# Designing a nanobody against succinate dehydrogenase assembly factor 2

Target, succinate dehydrogenase assembly factor 2 from Thermomonas sp.: MNEEQIELNKLRWRCRRGMLELDVLLARWLERRWRQSPMPQRAVFLRLLDCEDDRLWRWLSGLDRPDDPEFVALVDEIRNLPVRA

Starting nanobody binder, numbered sequentially along the chain: QVQLVESGGGLVQAGDSLRLSCAASGRSSSFNVDGWFRQALGKEREFVAVILFRLGVTYYTDSVKGRFTISRDNAKNTVYLQMNSLKPEDTAVYYCARGEAGKIRRDFKPSQFDYWGQGTQVTVSS

All structures and mutation effects described here came from computational prediction, not from measurement.

## Step 1: Y59R

For the Y59R variant, the predicted strength of binding stayed about the same. The binder's Y59, in CDR2, had rested against target L20, whereas arginine only grazed L20 and V24. Elsewhere, binder V57 met target V24 and binder R106 formed a backbone hydrogen bond with target G18, while binder R54 lost its hydrogen bond to the backbone of target R79. These changes may have cancelled out. The starting design remained the template, the best design so far and the basis for the next mutation.

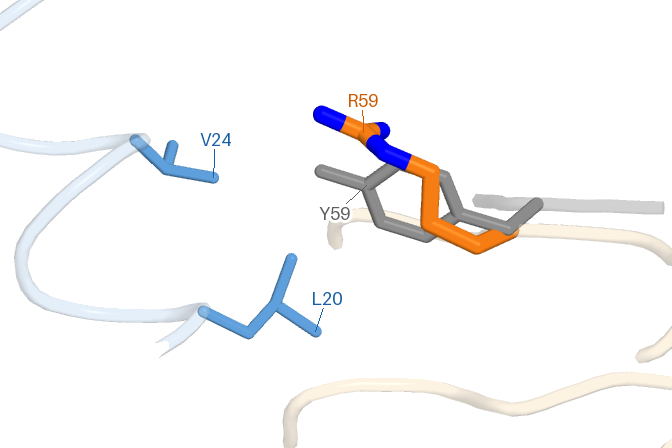
Y59R beside target L20 and V24, with the old side chain in gray, the new one in orange and target residues in blue. In every panel, a dashed line is a polar contact in that particular model; the text counts only contacts that most of the models share.

## Step 2: I104V

One would expect the I104V variant to bind the target more weakly than the template. In CDR3, I104 had shared a backbone hydrogen bond with target L20; with valine, the binder could not be placed reliably. Valine has the same backbone groups, so isoleucine's extra carbon may have helped seat the loop, though the contacts could not confirm this. I104 was retained.

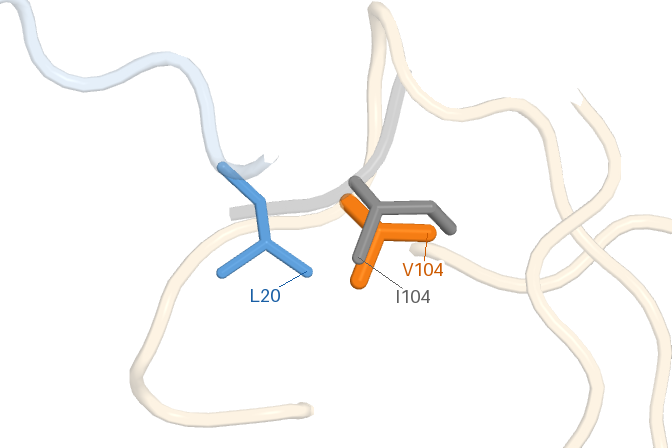
The I104V mutation with target L20.

## Step 3: R105D

Relative to the template, R105D greatly weakened the predicted association with the target. R105, also in CDR3, had lain against target M19, and the aspartate variant had no dependable docking position. The mutation both shortened the side chain and reversed its charge, so either change could have been responsible. It was discarded.

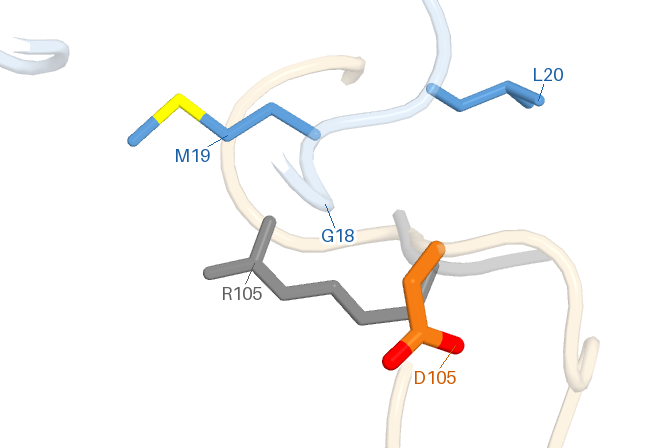
The R105D mutation with target G18, M19 and L20.

## Step 4: F108L

F108L was predicted to favor complex formation. The CDR3 phenylalanine had pressed against target L20, which leucine only brushed. However, binder L52 gained contact with target E21, and binder R106 settled against target G18 and formed a backbone hydrogen bond with it. A smaller hydrophobic side chain may have let the surrounding loops fit better. The F108L variant became the template.

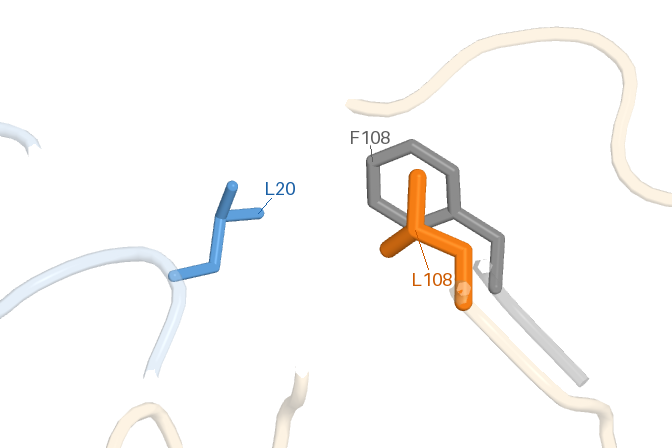
The F108L mutation with target L20.

## Step 5: L108G

Binding after L108G was predicted to be worse than that of the template. Leucine's light contact with target L20 disappeared, and glycine made no lasting contact of its own. Trimming this position evidently had a limit: glycine offers no hydrophobic side chain and may also have loosened CDR3. L108 stayed.

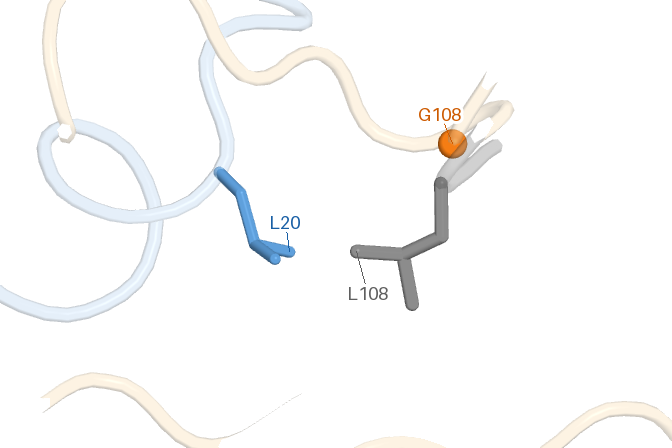
The L108G mutation with target L20.

## Step 6: G56N

G56N was expected to weaken the complex with the target. Neither glycine nor asparagine at this CDR2 position touched the target consistently, and neighboring L55 actually gained a hydrogen bond from its backbone to target R28. The contacts therefore did not explain the result. The template kept G56.

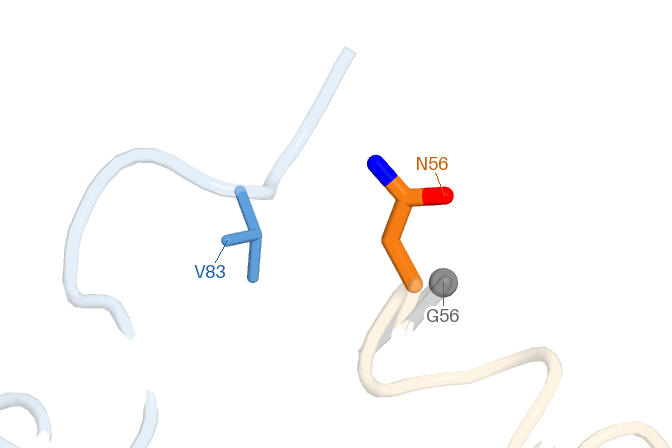
The G56N mutation with target V83.

## Step 7: G56P

For the G56P variant, the predicted strength of binding fell. Unlike glycine, proline reached target V83, but the interface shifted. Binder F31 traded target W57 for L63, binder L55 left target V24, and binder R106 lost its backbone hydrogen bond with target G18. Since both replacements of G56 fared worse, the loop may have depended on glycine's small size or backbone freedom. The template was unchanged.

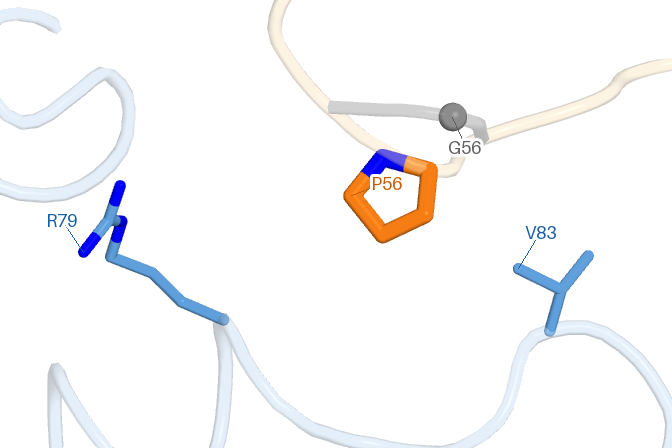
G56P with target R79 and V83, the old binder superimposed on the new pose.

## Step 8: R106F

One would expect the R106F variant to bind far more weakly than the template. In CDR3, R106 had formed a salt bridge with target D23 and a backbone hydrogen bond with target G18, although it lay near the like-charged target R16. Phenylalanine leaned on G18, L20 and D23 but made neither polar interaction. Placing a nonpolar ring against a carboxylate probably cost much more than was saved by removing the repulsion. R106 was kept.

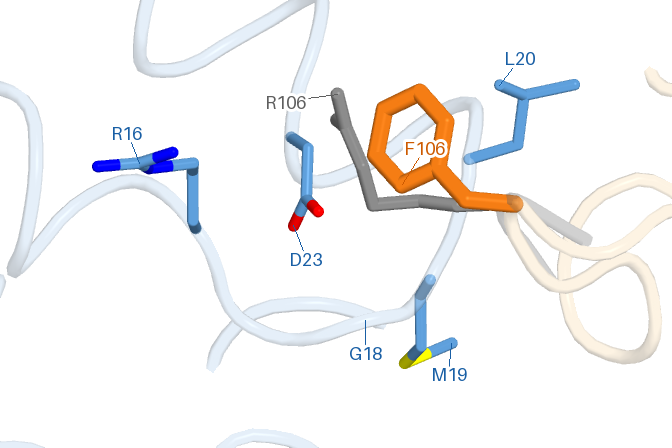
The R106F mutation with target R16, G18, M19, L20 and D23.

## Step 9: L55N/Y59L

Relative to the template, L55N/Y59L weakened the predicted association. In CDR2, L55 had covered target E21, V24 and L25; asparagine instead hydrogen-bonded to the backbone of target R79 and L81. At position 59, leucine kept tyrosine's contact with target L20 but not with V24.

Binder F31 reached target L63, and the backbones of binder F53 and R54 gained hydrogen bonds to target E21, while binder R106 lost its hold on target G18. The new polar bonds may not have repaid the lost hydrophobic contact, but the effects of the two mutations could not be separated. Neither was carried forward.

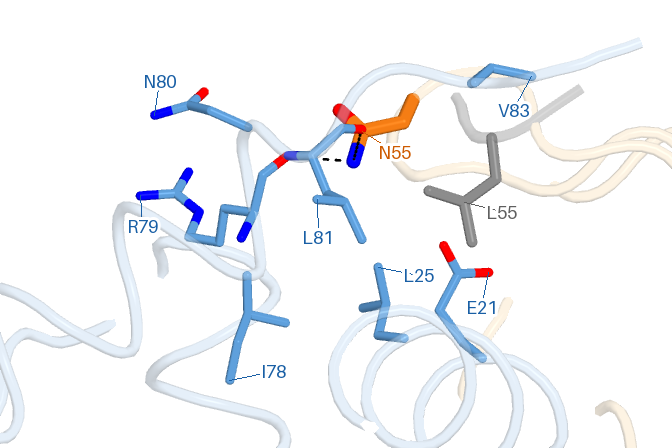
L55N with nearby target residues, including E21, L25, R79 and L81.

## Step 10: L55V/G102T

L55V/G102T was predicted to favor complex formation. Valine lay against target L25 and R28, where leucine had covered E21, V24 and L25. In CDR3, G102 had only skimmed target M19 and W57, whereas threonine made firm contact with both. Binder F31 also gained target L63, although binder A101 left target E21 and binder R106 again lost its interactions with target G18.

Threonine plausibly filled a gap while valine kept position 55 hydrophobic, but neither was tested alone. Both entered the template.

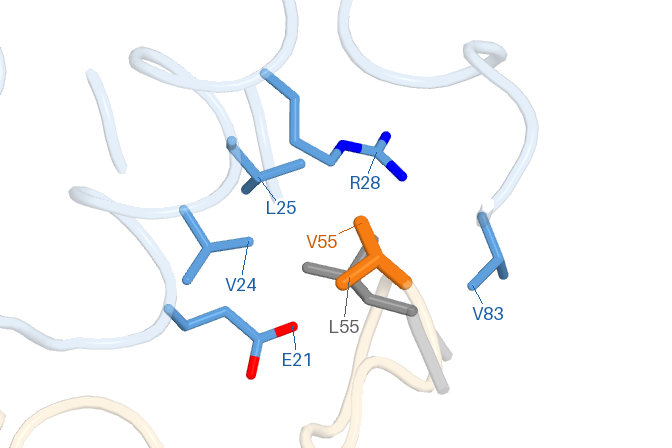
L55V with target E21, V24, L25, R28 and V83.

## Step 11: Y59W

Binding after Y59W was predicted to be worse than that of the template. Tyrosine had spanned target L20 and V24, but tryptophan made only glancing contact with V24, and binder T102 lost target M19. Because arginine had been tolerated in an earlier template despite little contact, the likelier problem was the broad, rigid indole ring fitting poorly. Y59 remained.

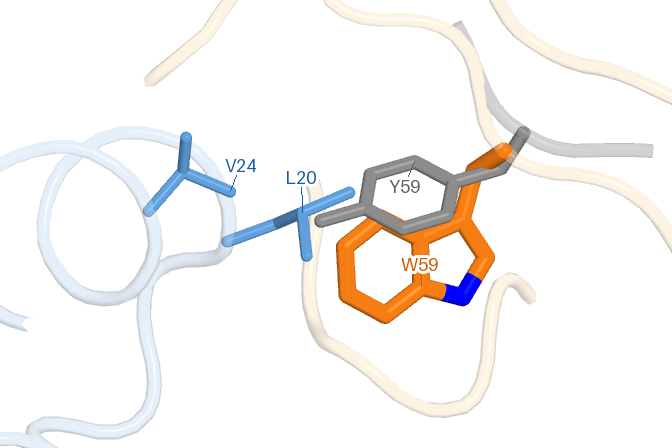
The Y59W mutation with target L20 and V24.

## Step 12: L108F

L108F, which restored the original residue, was expected to weaken the complex. Leucine by now sat firmly against target L20, and phenylalanine did too. The losses lay elsewhere: binder V57 and Y59 came away from target V24, and binder I104 lost its close fit against L20. As step 4 had suggested, the ring may have crowded its neighbors. L108 was retained.

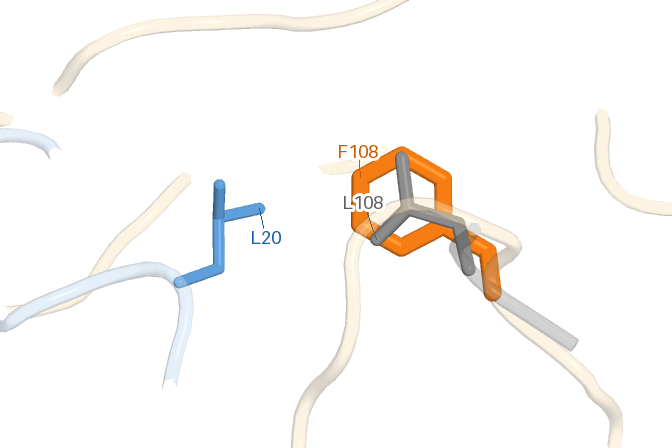
The L108F mutation with target L20.

## Step 13: F53N/R106Q

For the F53N/R106Q variant, the predicted strength of binding declined. In CDR2, the backbone of F53 had hydrogen-bonded to target E21, while asparagine had no persistent target contact. At position 106, glutamine still touched target L20 and no longer placed a positive charge near target R16, but it reduced the salt bridge with target D23 to a hydrogen bond.

Binder R54 gained a hydrogen bond to the backbone of target L60, and binder A101 regained target E21. Losing the charge pair was a plausible cause, consistent with step 8, but F53N could also have contributed. Both mutations were dropped.

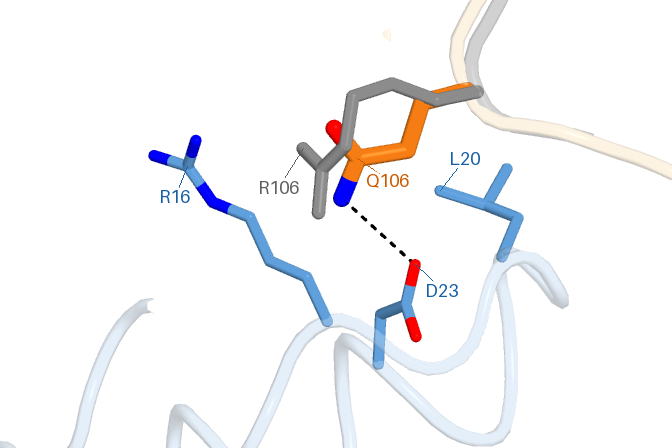
R106Q with target R16, L20 and D23.

## Step 14: R105L

One would expect the R105L variant to bind far more weakly than the template. Arginine had only lightly touched target G18 and L20, and leucine was similarly tentative against G18, M19 and L20. These contacts did not explain so large an effect. With aspartate and leucine both faring badly, arginine's length or positive charge may have supported the loop's shape or its attraction to the target. R105 stayed.

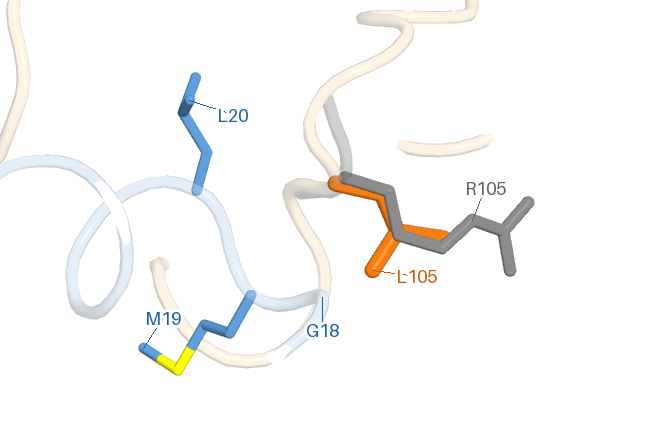
The R105L mutation with target G18, M19 and L20.

## Step 15: F53Y

Relative to the template, F53Y strengthened the predicted association. Tyrosine made no sustained contact with the target, and the backbone hydrogen bond from position 53 to target E21 was lost. Meanwhile, binder V55 took over contact with target V24 from binder V57 and Y59. The benefit may have come indirectly from a repositioned CDR2, but the contacts gave no clear explanation. F53Y joined the template.

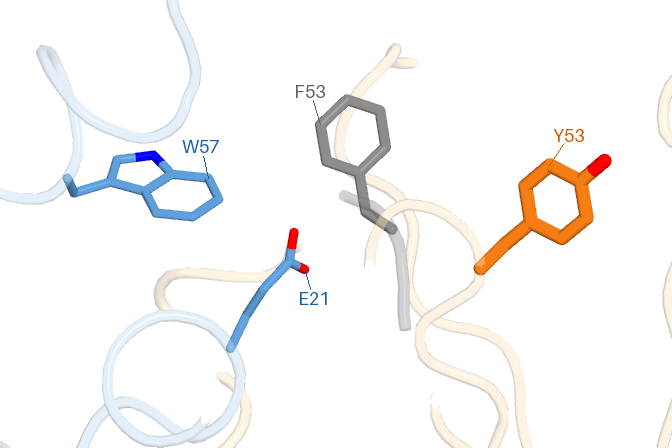
The F53Y mutation with target E21 and W57.

## Step 16: F31N

F31N was predicted to disfavor complex formation. In CDR1, F31 had stretched across target W57, S61 and L63, whereas asparagine reached only W57. Binder R54 moved against target S61 and hydrogen-bonded to its backbone, and binder R105 hydrogen-bonded to the backbone of target G18. These bonds apparently could not replace an aromatic ring on a largely hydrophobic patch. F31 was kept.

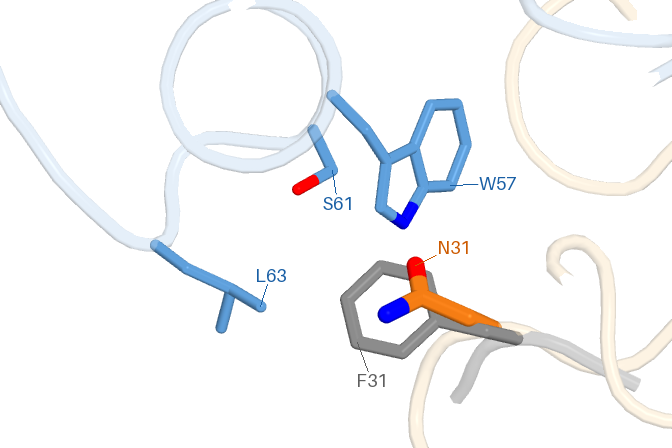
The F31N mutation with target W57, S61 and L63.

## Step 17: A101M

Binding after A101M was predicted to be far worse than that of the template. The small CDR3 alanine had nestled against target W57. Methionine made only faint contact with target W57, S61 and L63, and binder R54 shifted onto S61. The longer side chain probably lacked room and displaced the binder. A101 was retained.

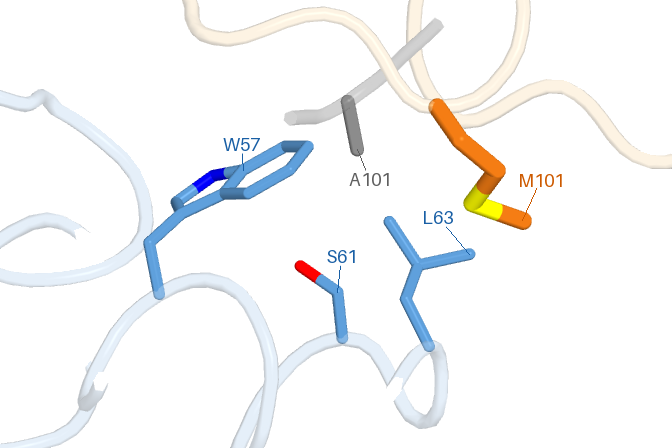
A101M with target W57, S61 and L63, the old binder superimposed on the new pose.

## The resulting design

The best design was the template from step 15, carrying F53Y/L55V/G102T/F108L. It was predicted to bind far better than the starting nanobody, and its interface was modelled with confidence.

Final sequence: QVQLVESGGGLVQAGDSLRLSCAASGRSSSFNVDGWFRQALGKEREFVAVILYRVGVTYYTDSVKGRFTISRDNAKNTVYLQMNSLKPEDTAVYYCARGEATKIRRDLKPSQFDYWGQGTQVTVSS

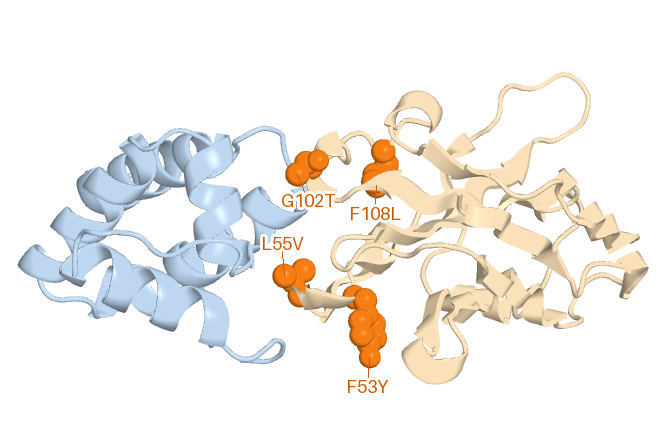
The whole final complex, with the target in pale blue, the binder in pale orange and side chains that differ from the start as orange spheres.

## What this target wants from a binder

The predictions favored close-fitting nonpolar contact over two regions of the target. Around target L20, V24 and L25, binder L52, V55, Y59 and I104 supplied it, with I104 also forming a backbone hydrogen bond to L20. Around target M19, W57, S61 and L63, the preferred arrangement was aromatic F31, small A101 and compact T102, although T102 and V55 were assessed only together.

The favored design also paired arginines with the target's acidic residues, binder R54 with E21 and binder R106 with D23. Of these, only R106 was varied, and both variants that replaced it fared worse. Positions with little direct contact mattered too: the predictions preferred tyrosine at 53, glycine at 56, arginine at 105 and a medium-sized leucine at 108.

They argued against extra bulk at 101, tryptophan at 59, phenylalanine or glycine at 108, shortening I104 and a small polar residue at 31. New hydrogen bonds were no guarantee of better predicted binding, particularly when hydrophobic contact was lost along the way.